User: The site on our target, the UPF0102 protein KOO61_10355 from Spirochaetales, combines a helix face with an exposed strand edge. A binder has to cover nonpolar side chains there while satisfying backbone groups and nearby charges that would otherwise interact with water. How does our nanobody approach that?

Target sequence: MNASRSGSAGERLAAAYLCDYGYQVIERNFRKASGEVDIIAVEGGTIAFCEVKSWERMPISGLEQALSRRKQGRIIRTSLWFLQEHPEFADFQPRFDLLFVSNGSVEHIKNAFDGRGAL

Starting nanobody: QVQLQESGGGLVQAGGSLRLSCAASGRTSRINAIGWFRQAPGKEREFVAAITWKGGSTKYVDSVKGRFTISRDNSKNTVYLEMNSLKPEDTAVYYCGADVTIYSSGSPIDQYVYWGQGTQVTVSS

Structure prediction before any mutation:
Amino acid sequence: MNASRSGSAGERLAAAYLCDYGYQVIERNFRKASGEVDIIAVEGGTIAFCEVKSWERMPISGLEQALSRRKQGRIIRTSLWFLQEHPEFADFQPRFDLLFVSNGSVEHIKNAFDGRGAL
Amino acid sequence: QVQLQESGGGLVQAGGSLRLSCAASGRTSRINAIGWFRQAPGKEREFVAAITWKGGSTKYVDSVKGRFTISRDNSKNTVYLEMNSLKPEDTAVYYCGADVTIYSSGSPIDQYVYWGQGTQVTVSS
């Protein structure tokens, strides 16, 4: 497939989903040398650092294949940079989430991995 | 959910004026900005103008500065685009988009997660 990706249709759907479910979307595609966090959103004293995956078809073992330990480490380190830059969120409880986008639907996996000890 | 509806498009002679409206409904308290974009046939959707909810800050693409004015009516959850001195090059489908993100981190179009259906503007020479 040679189609040029213009970006983030799945990420737009995921951001809209979070907004519809009561989150305030703080930032998207937050990038540092350490990596990237696709969506950063808050709800009820929690700050969620979200990875978005778009698939035409969700694999049977999709959670384990969607998020390697290396990718988890990059998200955690990049989230630390975000928190250092935004002390207004110092009292928020961090959470690391995964959103699967398939066929216009979003599946939100809260606490997809634990990184709070490293923060 | 946020819903957006554009109106006010039409056919106009070069040098003429139109006012577009973008009416927002649903969870409008989530909106941090409304932007206008346009798409000519065979071209990518391009930024035209945006206005923020806080502070009323405005941005314009260079090609429309001095001709277009974006404004907001909070009592109706409506954003307007006043288009003056219209040129044939302004012919496009005009879309409004809603940005719910507090901080910007990418291209302006990627920030806009809710979109209207579009309204046609045709400027004859």

Reply: All structures and outcomes here are computed, and none has been checked by experiment. Numbering runs sequentially along each chain, without an antibody scheme.

The nanobody's CDR3 loop lays residues 101 to 103 along the target strand from Gln24 to Glu27, while its Val100, Val113 and Tyr114 rest on the helix. From CDR1, Arg27 and Arg30 reach the end of that helix, around target Cys19. This is our first working design.

User: Does Gln111 to His in the binder cost us anything in binding?

Reply: Yes, much of the predicted binding is lost. Gln111, in CDR3, only grazes target Arg28, yet the histidine candidate has no reliable placement on the target. So light a contact does not explain the loss.

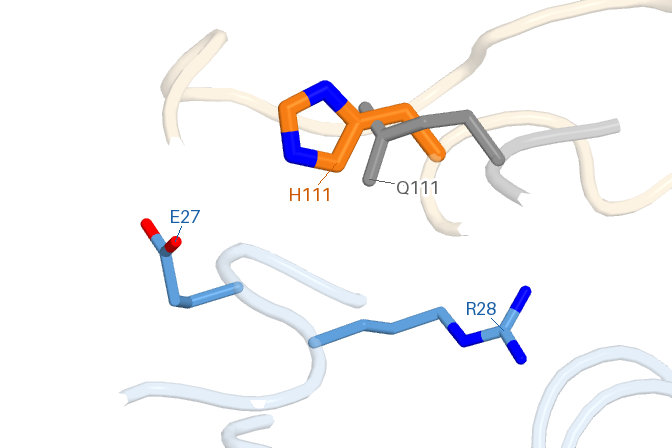
Gln111 to His near target Glu27 and Arg28, with the old side chain gray, the new one orange and target residues blue. The close-ups each come from a single predicted structure, whose polar contacts are dashed; the description keeps to bonds found in a majority of the models.

User: If we mutate Tyr112 to Leu, do we lose affinity?

Reply: Yes, predicted affinity falls steeply. This CDR3 tyrosine just brushes target Arg12, and leucine leaves the binding mode uncertain. The ring may support the loop's shape, but the target contacts give no clear reason.

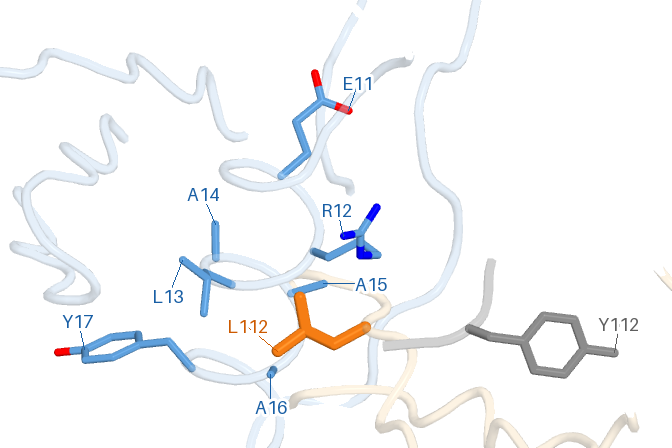
Tyr112 to Leu, overlaid on the earlier pose, near target Arg12 and Ala16.

User: Does the Asp110 to Tyr candidate retain less affinity than the working design?

Reply: Yes, it is predicted to retain far less. Asp110, in CDR3, hydrogen-bonds through its backbone to target Arg28. No convincing complex emerges with tyrosine, perhaps because a bulky neutral ring suits this arginine-bearing surface less than a small acid does.

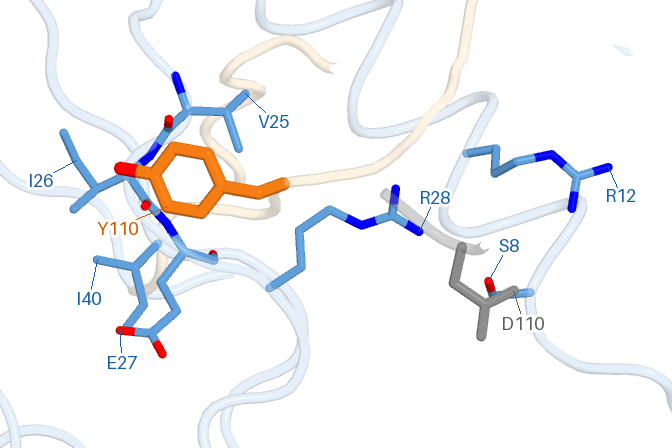
Asp110 to Tyr, overlaid on the earlier pose, near target Ser8, Arg12 and Arg28.

User: Describe the binding consequence of Gln111 to Ser.

Reply: Decline, and a large one in the prediction. Glutamine's faint contact with target Arg28 gives way to an uncertain complex. Serine is polar too, so polarity alone seems insufficient here.

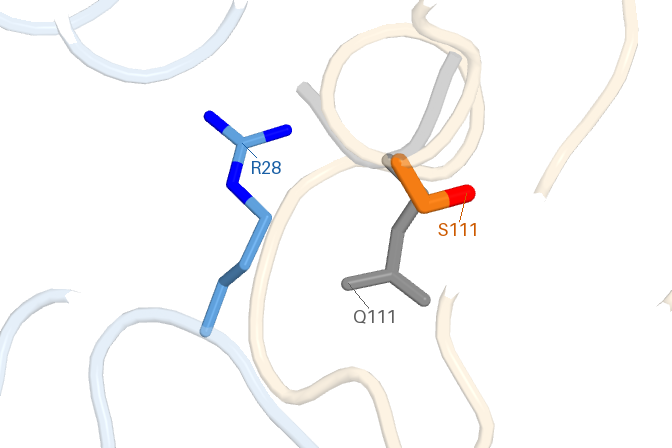
Gln111 to Ser beside target Arg28.

User: How does Arg30 to Asn change affinity?

Reply: It probably leaves it unchanged, according to the prediction. In CDR1, Arg30 lies against target Cys19 and hydrogen-bonds to the backbone of Gly22. The shorter asparagine keeps only the Cys19 contact, which suggests that the bond is dispensable. With no gain, Arg30 stays.

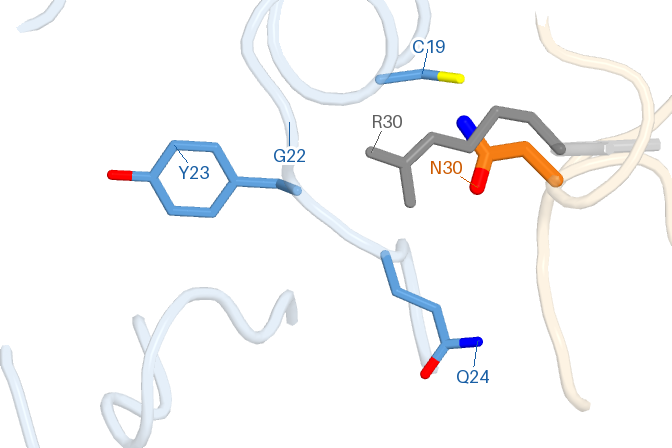
Arg30 to Asn near target Cys19 and Gly22.

User: Does Val100 to Tyr cost us any binding?

Reply: Yes, predicted binding drops sharply. Val100, in CDR3, sits against target Cys19, and the tyrosine candidate cannot be placed with confidence. Its ring may be too large for the space between the target's helix and strand.

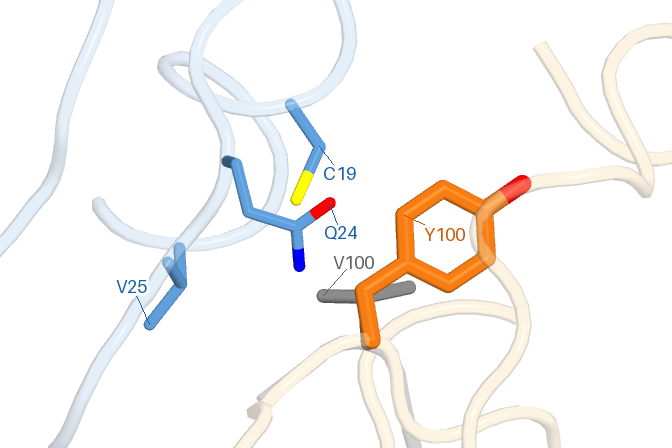
Val100 to Tyr near target Cys19, Gln24 and Val25.

User: If we mutate Val100 to Ile, do we lose affinity?

Reply: No, we are predicted to gain it. Isoleucine keeps the contact with target Cys19 and also reaches Val25, although binder Arg27 loses its hydrogen bond to the Cys19 backbone. One extra carbon plausibly fills a nonpolar gap without tyrosine's bulk. Ile100 enters the working design.

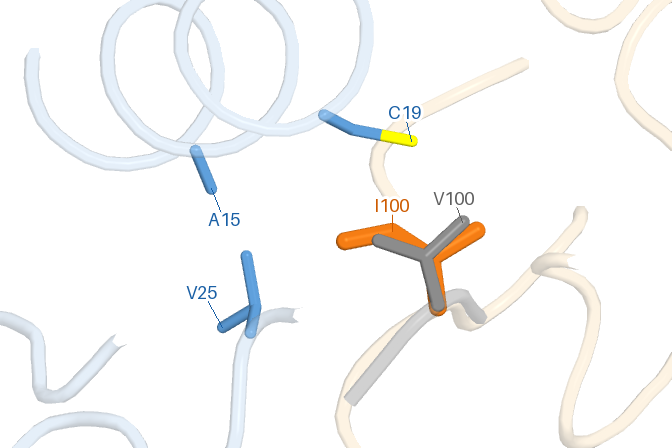
Val100 to Ile near target Ala15, Cys19 and Val25.

User: Does the Asp110 to Leu candidate retain less affinity than this working design?

Reply: Yes, far less is expected. In the updated complex, binder Asp110 forms a salt bridge with target Arg12 as well as its backbone bond to Arg28. Leucine is similar in size but uncharged, and gives no dependable binding mode. Together with the tyrosine result, that suggests the acid matters.

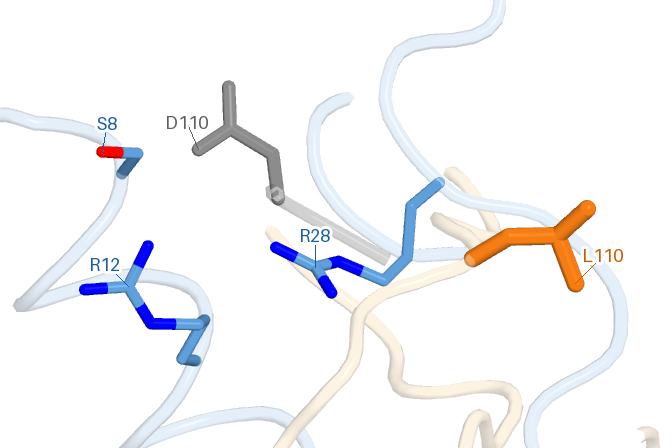
Asp110 to Leu, overlaid on the earlier pose, near target Ser8, Arg12 and Arg28.

User: What is the binding consequence of Thr101 to Asn?

Reply: Decline, predicted to be severe. Thr101, in CDR3, nestles against target Val25 and Glu27, whereas the asparagine candidate's position is unresolved. Threonine's branched side chain favors an extended backbone and offers a methyl group for packing, and either feature could matter beside a strand.

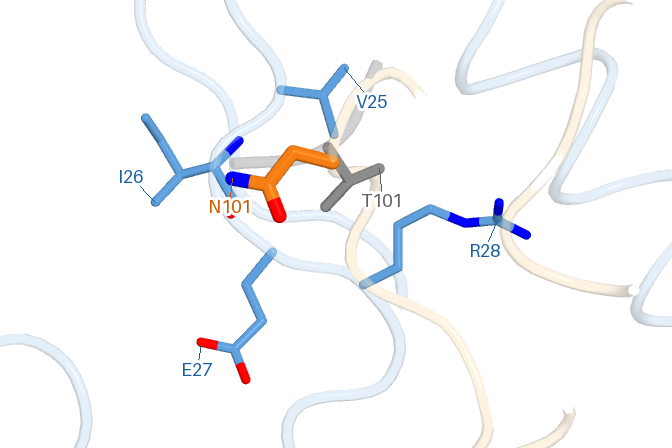
Thr101 to Asn, overlaid on the earlier pose, near target Val25 and Glu27.

User: How do Arg27 to Tyr, Ile102 to Trp and Asp110 to Pro together change affinity?

Reply: They probably lower it greatly, by the prediction. Beforehand, CDR1's Arg27 skims target Cys19, Asp20 and Gly22. CDR3's Ile102 lies over target Gln24 and Ile26 and pairs with the Val25 backbone, while Asp110 engages target Arg12 and Arg28. Afterward, there is no trustworthy complex. Tryptophan could crowd the strand, and proline removes a charge and constrains the backbone, but no single mutation can be blamed.

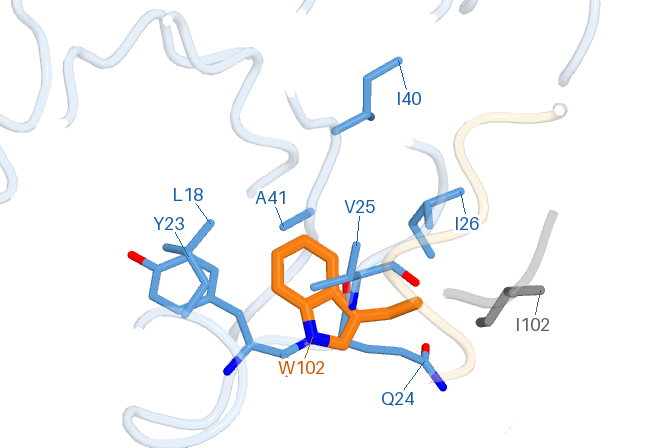
Ile102 to Trp, overlaid on the earlier pose, near target Gln24, Val25 and Ile26.

User: Does Arg30 to Leu cost us anything in binding?

Reply: Yes, the computed loss is large. Binder Arg30 now touches target Cys19 and hydrogen-bonds to the backbones of Gly22 and Tyr23. With leucine, the docking becomes unreliable. Since asparagine is tolerated without those bonds, the trouble may be a branched, wholly nonpolar group beside exposed backbone.

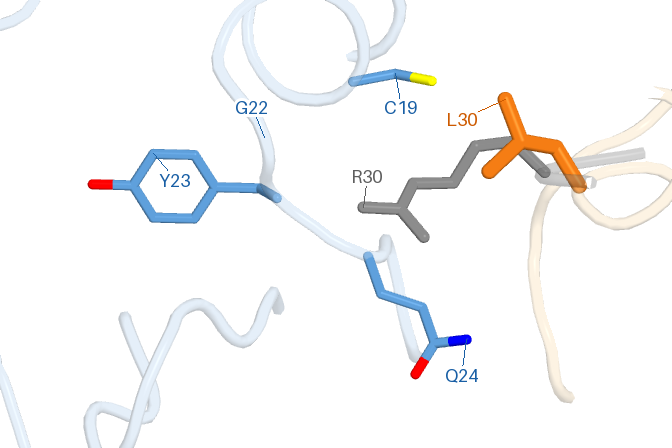
Arg30 to Leu near target Cys19, Gly22 and Tyr23.

User: If we mutate Tyr114 to Pro, do we lose affinity?

Reply: Yes, modelled affinity falls a long way. Tyr114, in CDR3, covers target Ala16 and hydrogen-bonds to its backbone and to Asp20. The proline candidate has no clear binding mode. It lacks both the aromatic ring and the hydroxyl, and it may also distort the loop.

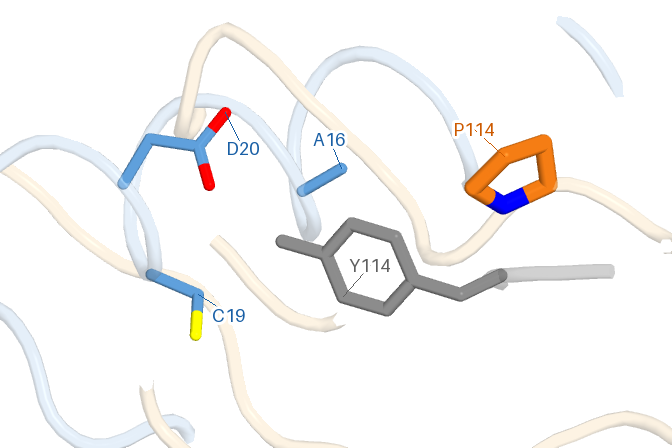
Tyr114 to Pro, overlaid on the earlier pose, near target Ala16, Cys19 and Asp20.

User: Does the Ile102 to Val candidate retain less affinity than the working design?

Reply: No, it is predicted to hold more. Valine preserves the packing against target Gln24 and Ile26 and the backbone pairing with Val25. It also recovers a backbone hydrogen bond with Ile26 that is present in the starting complex. The smaller branched side chain may let the loop settle more easily against the strand. Val102 joins Ile100 in the working design.

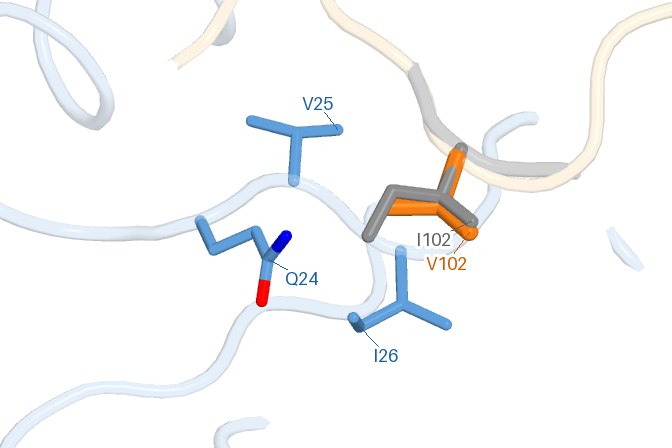
Ile102 to Val near target Gln24, Val25 and Ile26.

User: Give the binding consequence of Gln111 to Tyr.

Reply: None, or nearly none, is predicted. Where glutamine hardly meets target Arg28, tyrosine leans on it and hydrogen-bonds to its backbone, and binder Thr101 gains contact with Arg28 too. This may be why tyrosine is tolerated where histidine and serine are not. The added contacts bring no clear advantage, however, so the working design is unchanged.

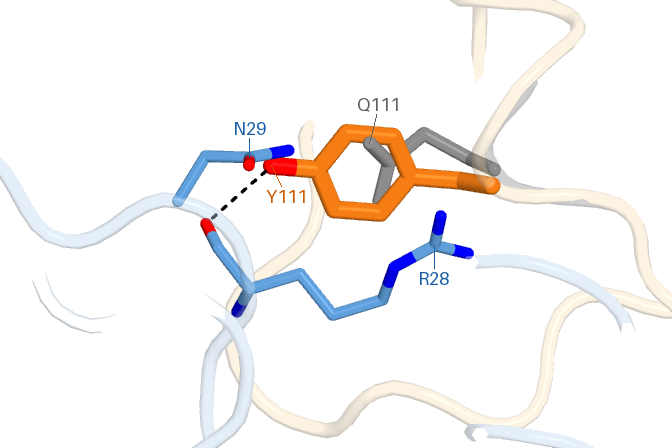
Gln111 to Tyr near target Arg28 and Asn29.

User: How does Arg30 to Met change affinity?

Reply: It probably lowers it, in the prediction. Methionine keeps arginine's current packing against target Cys19 and Gln24 but loses the bonds to the Gly22 and Tyr23 backbones. Binder Arg27 regains its bond to the Cys19 backbone without making up the difference. Again a nonpolar side chain seems unsuitable, though flexibility may make methionine less damaging than leucine.

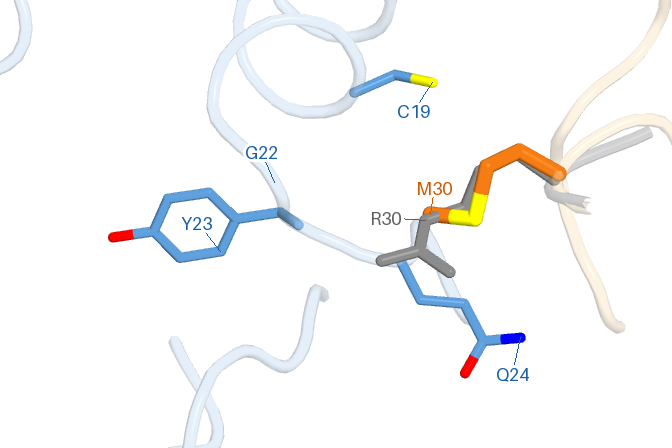
Arg30 to Met near target Cys19, Gly22, Tyr23 and Gln24.

User: Do Tyr103 to His, Pro108 to Asp and Gln111 to Tyr together cost us any binding?

Reply: No, this candidate gains predicted binding, and all three CDR3 mutations are carried forward. His103 keeps tyrosine's backbone pairing with target Ile26 and its packing against Ile26 and Glu27. It gives up contact with target His86 and a hydrogen bond to Glu88, and its shorter ring bonds to Glu27 instead.

Neither proline nor aspartate at binder position 108 makes a lasting target contact. Tyr111 again replaces a glancing touch with packing on target Arg28 and a bond to its backbone. That mutation alone is neutral, so the gain appears to need at least one of the others, but their shares cannot be separated.

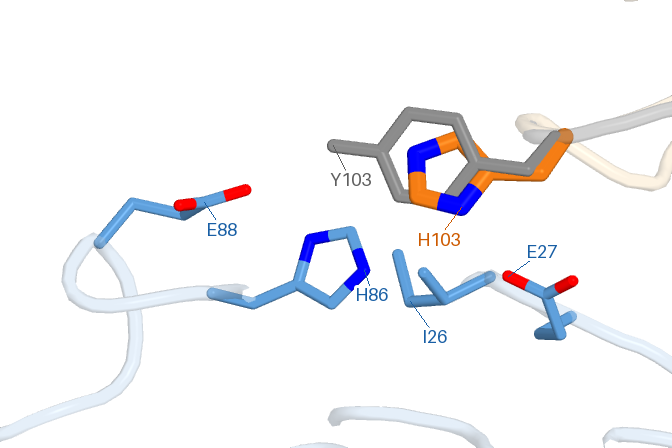
Tyr103 to His near target Ile26, Glu27, His86 and Glu88.

User: If we mutate Arg30 to Tyr, do we lose affinity?

Reply: No, predicted affinity is about the same. Tyrosine keeps the contact with target Cys19 and the bond to the Gly22 backbone. It loses the bond to Tyr23 but spreads across Gly22, Tyr23 and Gln24. Broader packing with a polar tip may balance that loss. The working design keeps Arg30.

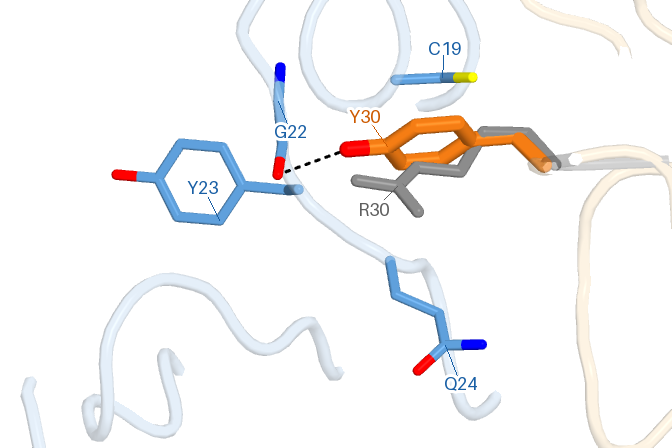
Arg30 to Tyr near target Cys19, Gly22, Tyr23 and Gln24.

User: Which design is best overall?

Reply: It is the one carrying Val100 to Ile, Ile102 to Val, Tyr103 to His, Pro108 to Asp and Gln111 to Tyr. Its predicted binding is far better than the starting nanobody's, and its interface is modelled with confidence.

Final sequence: QVQLQESGGGLVQAGGSLRLSCAASGRTSRINAIGWFRQAPGKEREFVAAITWKGGSTKYVDSVKGRFTISRDNSKNTVYLEMNSLKPEDTAVYYCGADITVHSSGSDIDYYVYWGQGTQVTVSS

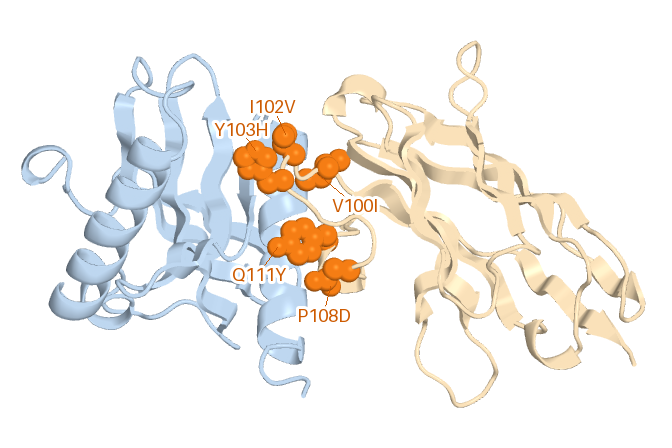
The whole final complex, with the target pale blue, the binder pale orange and side chains that differ from the start as orange spheres.

User: What does this target want from a binder?

Reply: The predictions favor a CDR3 that pairs with the target's strand edge using compact, branched residues. Binder Ile100 bridges target Cys19 and Val25, Thr101 lies along the strand, and Val102 and His103 supply backbone pairing, though histidine is supported only as part of a combination.

On the helix side, they favor an acid at binder position 110, facing target Ser8 and Arg12, and tyrosine at 114, reaching Ala16 and Asp20. Binder Val113 covers target Arg12 and Ala16, and framework Glu44 forms a salt bridge with target Arg5, but neither is tested by mutation. Binder position 30 appears to prefer a side chain capable of hydrogen bonding, such as arginine, asparagine or tyrosine, and position 111 accepts glutamine or tyrosine.

In the binder, the predictions argue against leucine or methionine at 30, tyrosine at 100, asparagine at 101, hydrophobic replacements at 110 and proline at 114. They also disfavor histidine or serine at 111 and leucine at 112, so a residue that scarcely meets the target is not necessarily free to change.